The target is a bacterial FHA domain-containing protein.

Target sequence: MNNSKQSSRLIGWLISYDLDALGKAYEIRAGRTLITSGNGDGRRTITISSSDLSAPHLAMNASAKHTLQVQDIFSEAGSFITRNGSSEEQPLSGPAEIKHGDWLRIGTKARFQLCLIDGPAR

Starting nanobody (numbered sequentially along the chain): EVQLVESGGGLVQPGGSLRLSCTASGMIGGEDFMGWYRQAPGNQRELAATIFFDTKTIYADSVKGRFTISRDKNTVYLQMNSLKPEDTAVYYCHLNLIDDWFNPKRYWGQGTQVTVSS

Structure prediction before any mutation:
Amino acid sequence: MNNSKQSSRLIGWLISYDLDALGKAYEIRAGRTLITSGNGDGRRTITISSSDLSAPHLAMNASAKHTLQVQDIFSEAGSFITRNGSSEEQPLSGPAEIKHGDWLRIGTKARFQLCLIDGPAR
Amino acid sequence: EVQLVESGGGLVQPGGSLRLSCTASGMIGGEDFMGWYRQAPGNQRELAATIFFDTKTIYADSVKGRFTISRDKNTVYLQMNSLKPEDTAVYYCHLNLIDDWFNPKRYWGQGTQVTVSS
Repeated sequence: MNNSKQSSRLIGWLISYDLDALGKAYEIRAGRTLITSGNGDGRRTITISSSDLSAPHLAMNASAKHTLQVQDIFSEAGSFITRNGSSEEQPLSGPAEIKHGDWLRIGTKARFQLCLIDGPAR
Repeated sequence: EVQLVESGGGLVQPGGSLRLSCTASGMIGGEDFMGWYRQAPGNQRELAATIFFDTKTIYADSVKGRFTISRDKNTVYLQMNSLKPEDTAVYYCHLNLIDDWFNPKRYWGQGTQVTVSS
């Protein structure tokens, strides 16, 4: 039986080739998740081992309607978005919705592309 | 308004132990994470340990295995064992609040001095 204390609906992935040349995918499930540096695993966190990420670095809020919002949480190196189809990178200065195909750069190096499963509110 | 009240610093010989505590007053609820940063004279403030959602802990490499962070509700503790002179610093309690809609707030304590010397 599912203990519904954490959201479990899978809505997509963040995918990067900057952390592993073969690519790494991080599941995005409905609910709130923190992206952070450091060691160890935990529910509701995505841990990325890099010296340029803060602990924590970025908050994500994913909905069961397959939407994702993100906000930088006082990171030292910042978080940045590049919209799908654009060449212009912009800093995250407040909460922002990230859509399928958009890119996030978290810290100085790691870039992730968002892949969202097509959902009812898309 | 949230206030952080720290205690437990002091003078200790190398190899000794200290236990820091920090209580967040004036708030209840919300999602948060608490931790400890430290600042030695002439250096920038650096992470010592952080605990997220009562479950995930993160340590600086320089303290891993010697320091243990733990939390009970609004109070965070840092157990510091096998202390070395390079652990001498002001230790600052740290709280980040994240509400339901990404309205994060950051708070710092006043700092508590830890001195490790012969």

All structures and binding effects here were predicted by a model, and experiments might show something different.

## Variant 1: F102L

F102L, in the binder's CDR3, was predicted to improve binding. The phenylalanine had rested against target Q69 and P95 and formed a backbone hydrogen bond with Q71. Leucine kept only the P95 contact, while the neighboring binder residue W101 gained packing against target R32. The smaller side chain may have let the loop settle differently. This variant became the template, the design on which further changes were made.

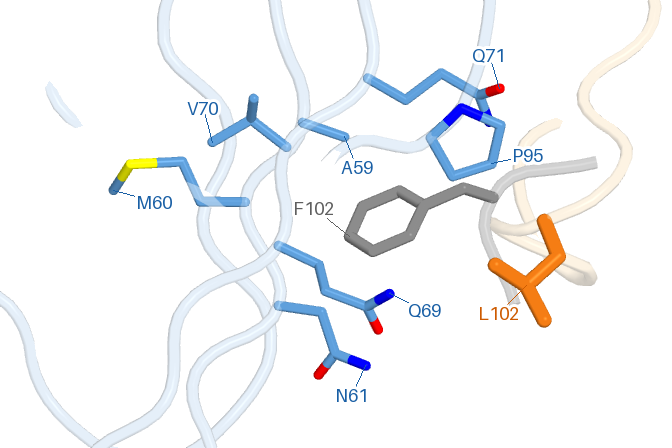
F102L near target Q69, Q71 and P95, with the old side chain in gray, the new one in orange and target residues in blue. Throughout, dashed lines are the polar contacts of just the one model drawn; the text counts only contacts that most of the models share.

## Variant 2: F53D and N96L

With F53D in CDR2 and N96L in CDR3, predicted affinity was higher. Position 53 held no lasting contact as either residue. N96 had only grazed target P56 and F74, whereas leucine packed against P56, I73 and F74. Binder P104 also gained contact with target I73, and binder F52 lost its packing on T36. Filling a nonpolar patch with leucine was the likelier source of the gain, although neither change was tested alone. Both were carried forward.

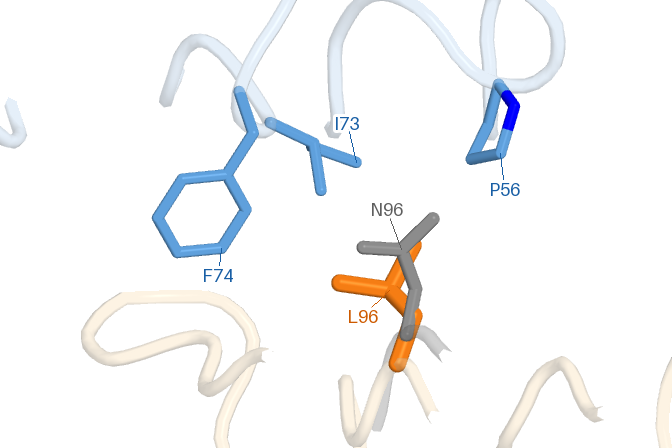
N96L beside target P56, I73 and F74.

## Variant 3: L96F

The CDR3 change L96F was predicted to impair binding severely. Leucine had fitted against target P56, I73 and F74, but with phenylalanine no reliable binding arrangement emerged. Since both residues are hydrophobic, the result suggested a limit of size or shape, with too little room for a rigid ring. The template kept L96.

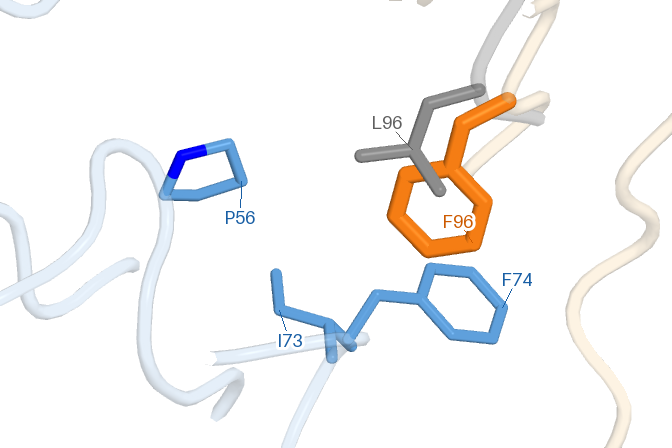
L96F with target P56, I73 and F74.

## Variant 4: L96D and K105S

Predicted binding was greatly reduced by L96D and K105S, both in CDR3. L96 had covered the target's P56, I73 and F74, while K105 had only brushed F74. The variant could not be placed on the target with confidence. Burying a carboxylate against nonpolar side chains is costly, which made L96D the stronger suspect, but the two effects were not separated. Neither change was kept.

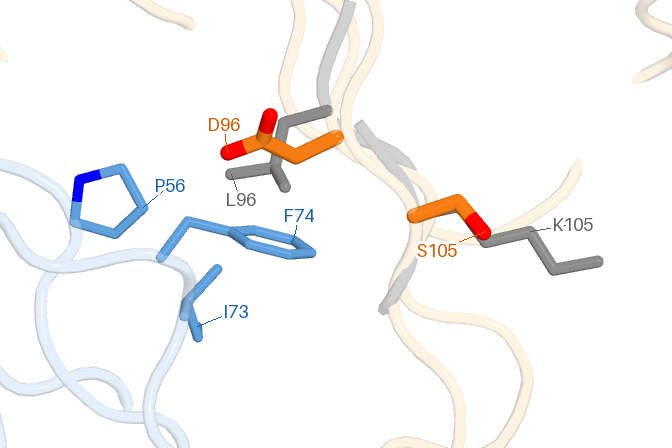
L96D and K105S near target P56, I73 and F74.

## Variant 5: F33I and L96S

The variant combining F33I in CDR1 with L96S in CDR3 was predicted to bind worse. F33 had lain against target L34 and P56, and L96 against P56, I73 and F74, so the two had shared the proline. The new complex was too uncertain for contacts to be assigned. Shrinking both side chains plausibly left this hydrophobic surface poorly covered, and the template stayed as it was.

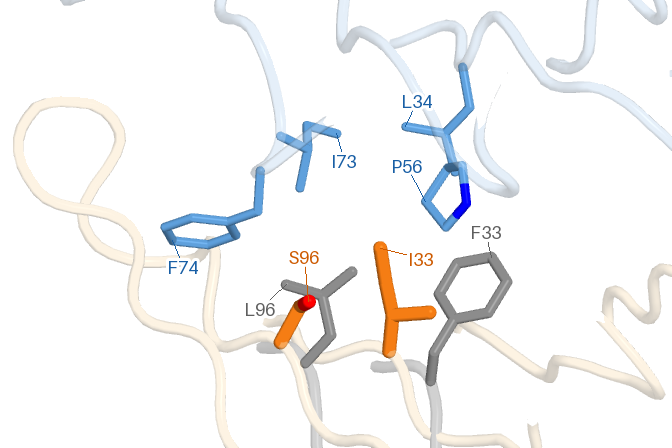
F33I and L96S around target L34, P56, I73 and F74.

## Variant 6: F52L, L102Y and N103K

F52L in CDR2, together with L102Y and N103K in CDR3, was computed to be highly unfavorable. F52 and N103 had made only marginal contact, with target L34 and Q71 respectively. L102 had packed on target P95 and, in this template, hydrogen-bonded to Q71 through its backbone. No dependable model of the complex was obtained. Returning a ring to position 102 may have contributed, but phenylalanine had been tolerated there, so the cause remained unclear. All three changes were dropped.

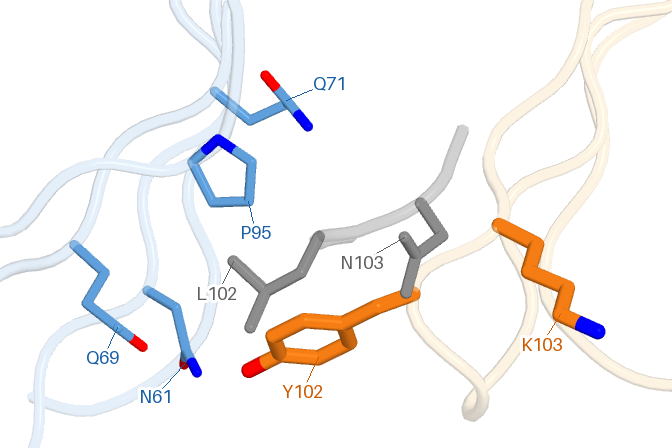
L102Y and N103K, laid onto the template's pose, near target N61, Q69, Q71 and P95.

## Variant 7: E31D and F52R

E31D in CDR1 and F52R in CDR2 together were predicted to improve binding. Aspartate preserved the glutamate's salt bridge to target R32 on a shorter side chain. Arginine packed against target L34, which F52 had hardly reached. Arginine's long aliphatic stem can lie on a hydrophobic residue while its charged tip stays solvated, which may have helped here. The pair entered the template, with the share of each unknown.

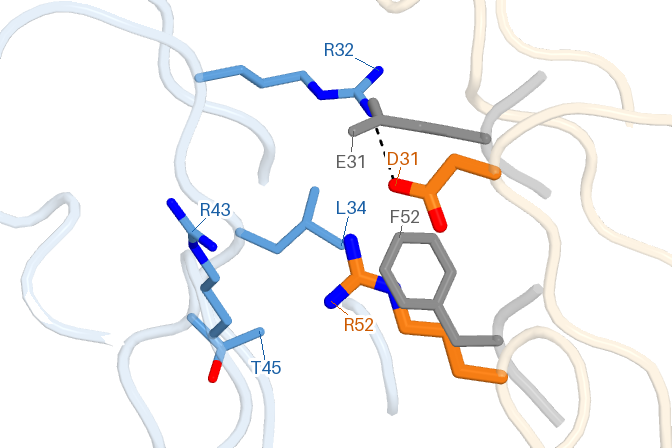
E31D and F52R with target R32, L34, R43 and T45.

## Variant 8: D31N and R52K

Predicted affinity was far lower with D31N in CDR1 and R52K in CDR2. D31 had been paired with target R32 and R52 had lain on L34, but the variant had no trustworthy bound position. Asparagine resembles aspartate in shape but cannot form a salt bridge, and lysine keeps arginine's charge but lacks its flat guanidinium group. Either loss could have mattered. The template retained D31 and R52.

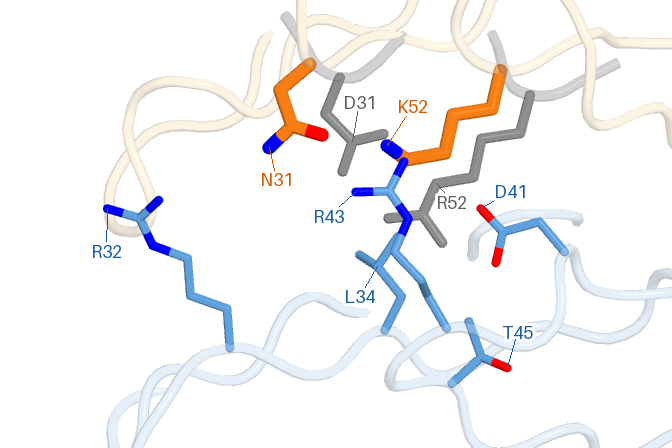
D31N and R52K near target R32, L34, D41, R43 and T45.

## Variant 9: L96Q and R106M

With the CDR3 changes L96Q and R106M, the nanobody was predicted to bind much worse. L96 had packed on target P56 and F74, and R106 had both leaned on F74 and hydrogen-bonded to its backbone. How the variant would sit was left unresolved. Glutamine brought a polar amide to a nonpolar patch and methionine could not replace arginine's hydrogen bond, so the hold on F74 may have weakened from both sides. Neither was adopted.

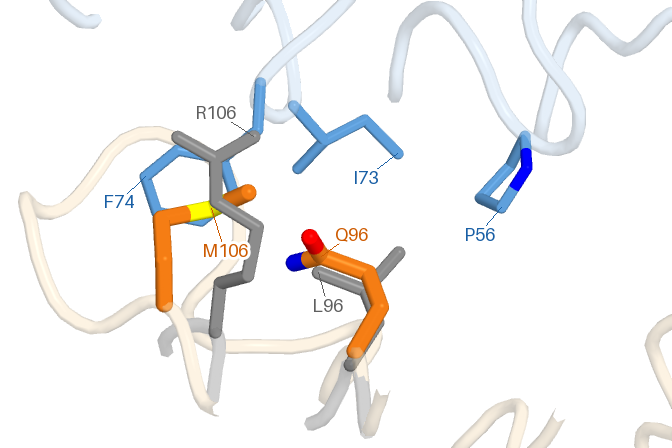
L96Q and R106M, superimposed on the template's pose, beside target P56, I73 and F74.

## Variant 10: W101N

W101N, in CDR3, was computed to be favorable. The tryptophan had spread across target R32, A59, N61, Q69, V70 and Q71, whereas asparagine merely skimmed P95. Binder L102 also lost its contacts with Q71 and P95. In exchange, binder D100 gained a backbone hydrogen bond with target N61, and binder R52 gained one to the backbone of target R44, despite the nearness of their like charges.

The lost packing did not explain the gain. Removing the bulky ring may have allowed the interface to rearrange in favor of the new hydrogen bonds. N101 joined the template.

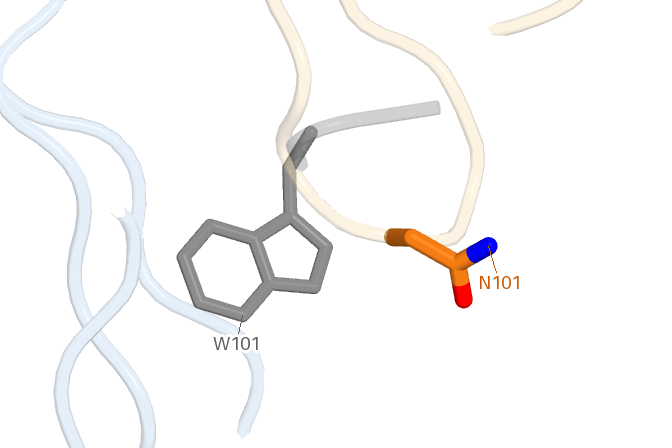
W101N, with the earlier binder laid onto the new pose and no target residue close enough to be drawn.

## Variant 11: P104K

P104K, in CDR3, sharply reduced predicted binding. Proline had packed against target Q71, I73 and F74. Lysine kept Q71 and F74 and added a hydrogen bond to the backbone of D72, but lost I73. That exchange seemed too modest to account for the drop. Losing proline's rigidity, or placing another positive charge next to binder K105 and R106, might have unsettled this version of the loop. The template was unchanged.

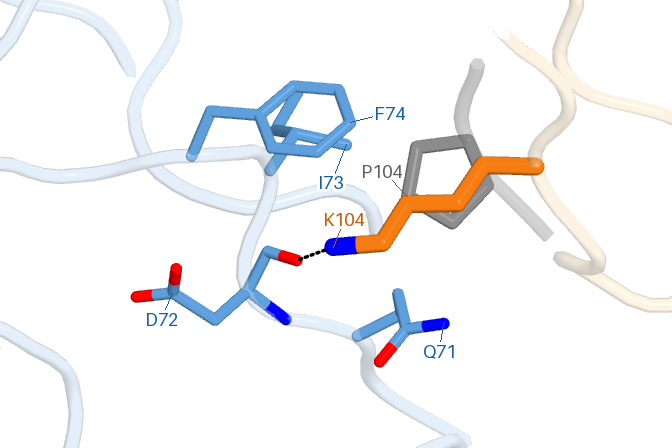
P104K against target Q71, D72, I73 and F74.

## Variant 12: D31N, R52K and D99E

D31N in CDR1, R52K in CDR2 and D99E in CDR3 were together predicted to impair binding greatly. In the template, D31 had formed salt bridges with target R32 and R44. R52 had packed on L34 and R44 and bonded to the R44 backbone, and D99 had made a backbone hydrogen bond with R32. The variant gave no credible complex. The first two changes had fared similarly in variant 8, so D99E was not needed to explain the result. None was retained.

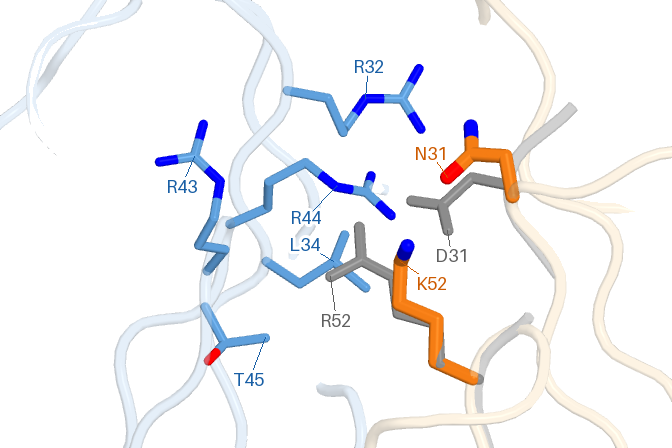
D31N and R52K, overlaid on the template's pose, with target R32, L34, R43, R44 and T45.

## Variant 13: L97I, P104K and K105A

Predicted binding was improved by L97I, P104K and K105A, all in CDR3. Position 97 made no persistent contact before or after, and position 105 stayed at the fringe of target F74. This time K104 kept all of proline's packing on target Q71, I73 and F74 while adding the hydrogen bond to the D72 backbone. Binder L102 lost a contact with target R32.

Compared with variant 11, the result showed that the effect of P104K depended on L97I, K105A or both. Removing the adjacent charge or subtly reshaping the loop may have let the lysine lie well. All three were carried forward.

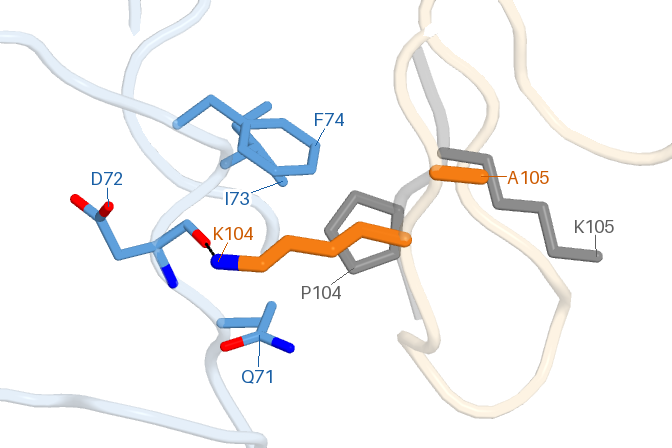
P104K and K105A beside target Q71, D72, I73 and F74.

## Variant 14: D32N and L96I

The variant with D32N in CDR1 and L96I in CDR3 was predicted to bind better. Binder position 32 had no stable contact with the target in either form. L96 had by now been packing only on target P56 and F74, and isoleucine reached I73 as well. Its branching close to the backbone may have suited the patch, though an indirect effect of D32N could not be excluded. Both changes went into the template.

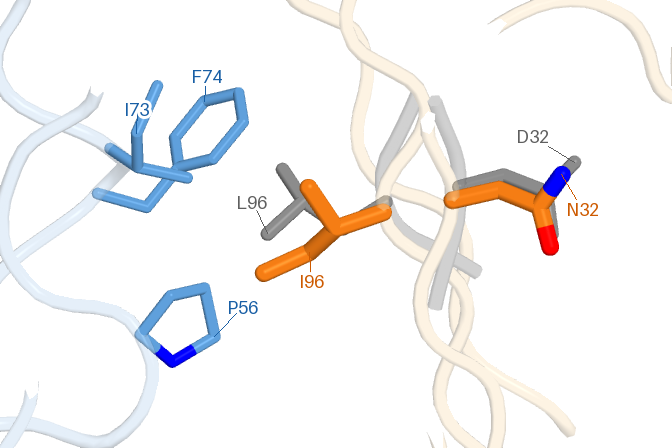
L96I against target P56, I73 and F74.

## Variant 15: I96L, K104V and R106I

Predicted affinity was much lower with I96L, K104V and R106I in CDR3. All three original residues had touched target F74, with I96 also on P56 and I73, and K104 on Q71, I73 and the D72 backbone. The variant's placement was unreliable. Leucine had served at 96 before, so suspicion fell on 104 and 106, where the short, branched replacements offered less reach and no side-chain hydrogen bonding. The changes were discarded.

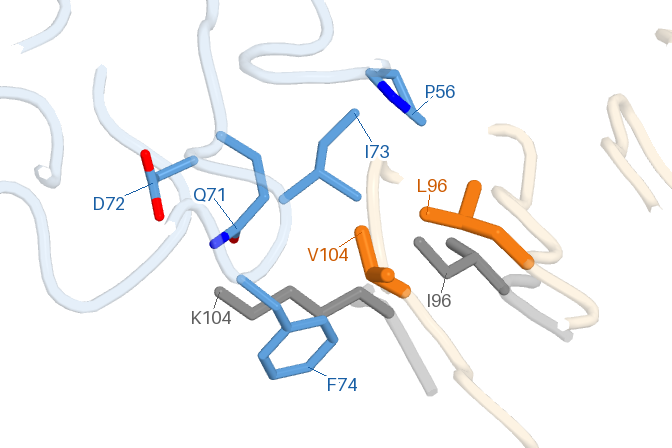
I96L and K104V near target P56, Q71, D72, I73 and F74.

## Variant 16: T57H and D99Y

T57H in CDR2 and D99Y in CDR3 left predicted binding essentially unchanged. T57 had made no consistent contact, and histidine only grazed target N39. Tyrosine kept the backbone hydrogen bond from position 99 to target R32, consistent with an interaction that depended little on the side chain. The template was not replaced.

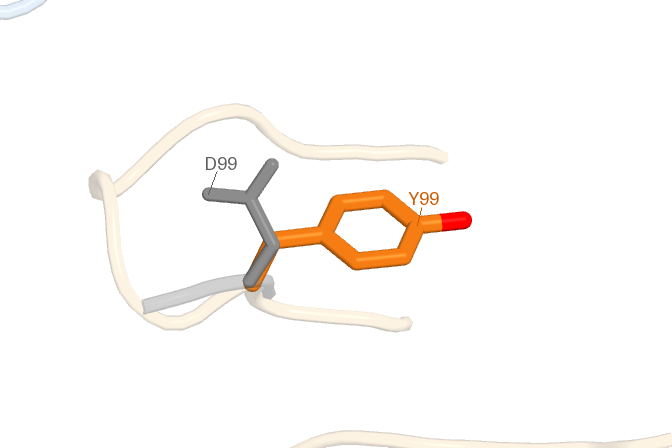
D99Y, with no target residue near enough to be drawn.

## The resulting design

Variant 14 was the best overall and was predicted to bind far better than the starting nanobody, with a confidently modelled interface. It carried E31D, D32N, F52R, F53D, N96I, L97I, W101N, F102L, P104K and K105A.

Its sequence: EVQLVESGGGLVQPGGSLRLSCTASGMIGGDNFMGWYRQAPGNQRELAATIRDDTKTIYADSVKGRFTISRDKNTVYLQMNSLKPEDTAVYYCHLIIIDDNLNKARYWGQGTQVTVSS

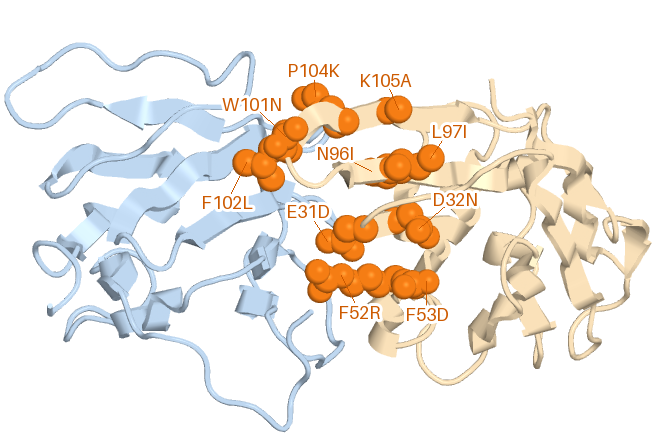
The whole complex, with the target in pale blue, the binder in pale orange and side chains that differ from the start as orange spheres.

## What the predictions favored

The predictions favored hydrophobic cover for the target's P56, I73 and F74. Binder position 96 did best with a medium-sized aliphatic residue, isoleucine or leucine, supported by F33 on target L34 and P56, I98 on A59 and I73, and R106 on F74. Phenylalanine at 96 was strongly disfavored. Aspartate, serine and glutamine there also fared poorly, though always alongside another change.

Near target R32 and L34, the preferred pairing was an acid at binder position 31 for the salt bridge and arginine at 52, which ended up on L34 and hydrogen-bonded to the R43 backbone. Replacing them together with asparagine and lysine was unfavorable both times. In CDR2, K56 also bonded to the backbone of target G40, and I58 packed on T36 and A55.

Along the target strand around Q71, the predictions favored a small residue at 101 and leucine at 102, which came to cover much of the surface once occupied by W101. Lysine at 104 packed on Q71, I73 and F74 and bonded to the D72 backbone, but it was favorable only alongside L97I and K105A and was costly alone. Binder positions 99 and 100 held target R32 and N61 through backbone hydrogen bonds, and extra bulk at 57 and 99 brought no predicted benefit.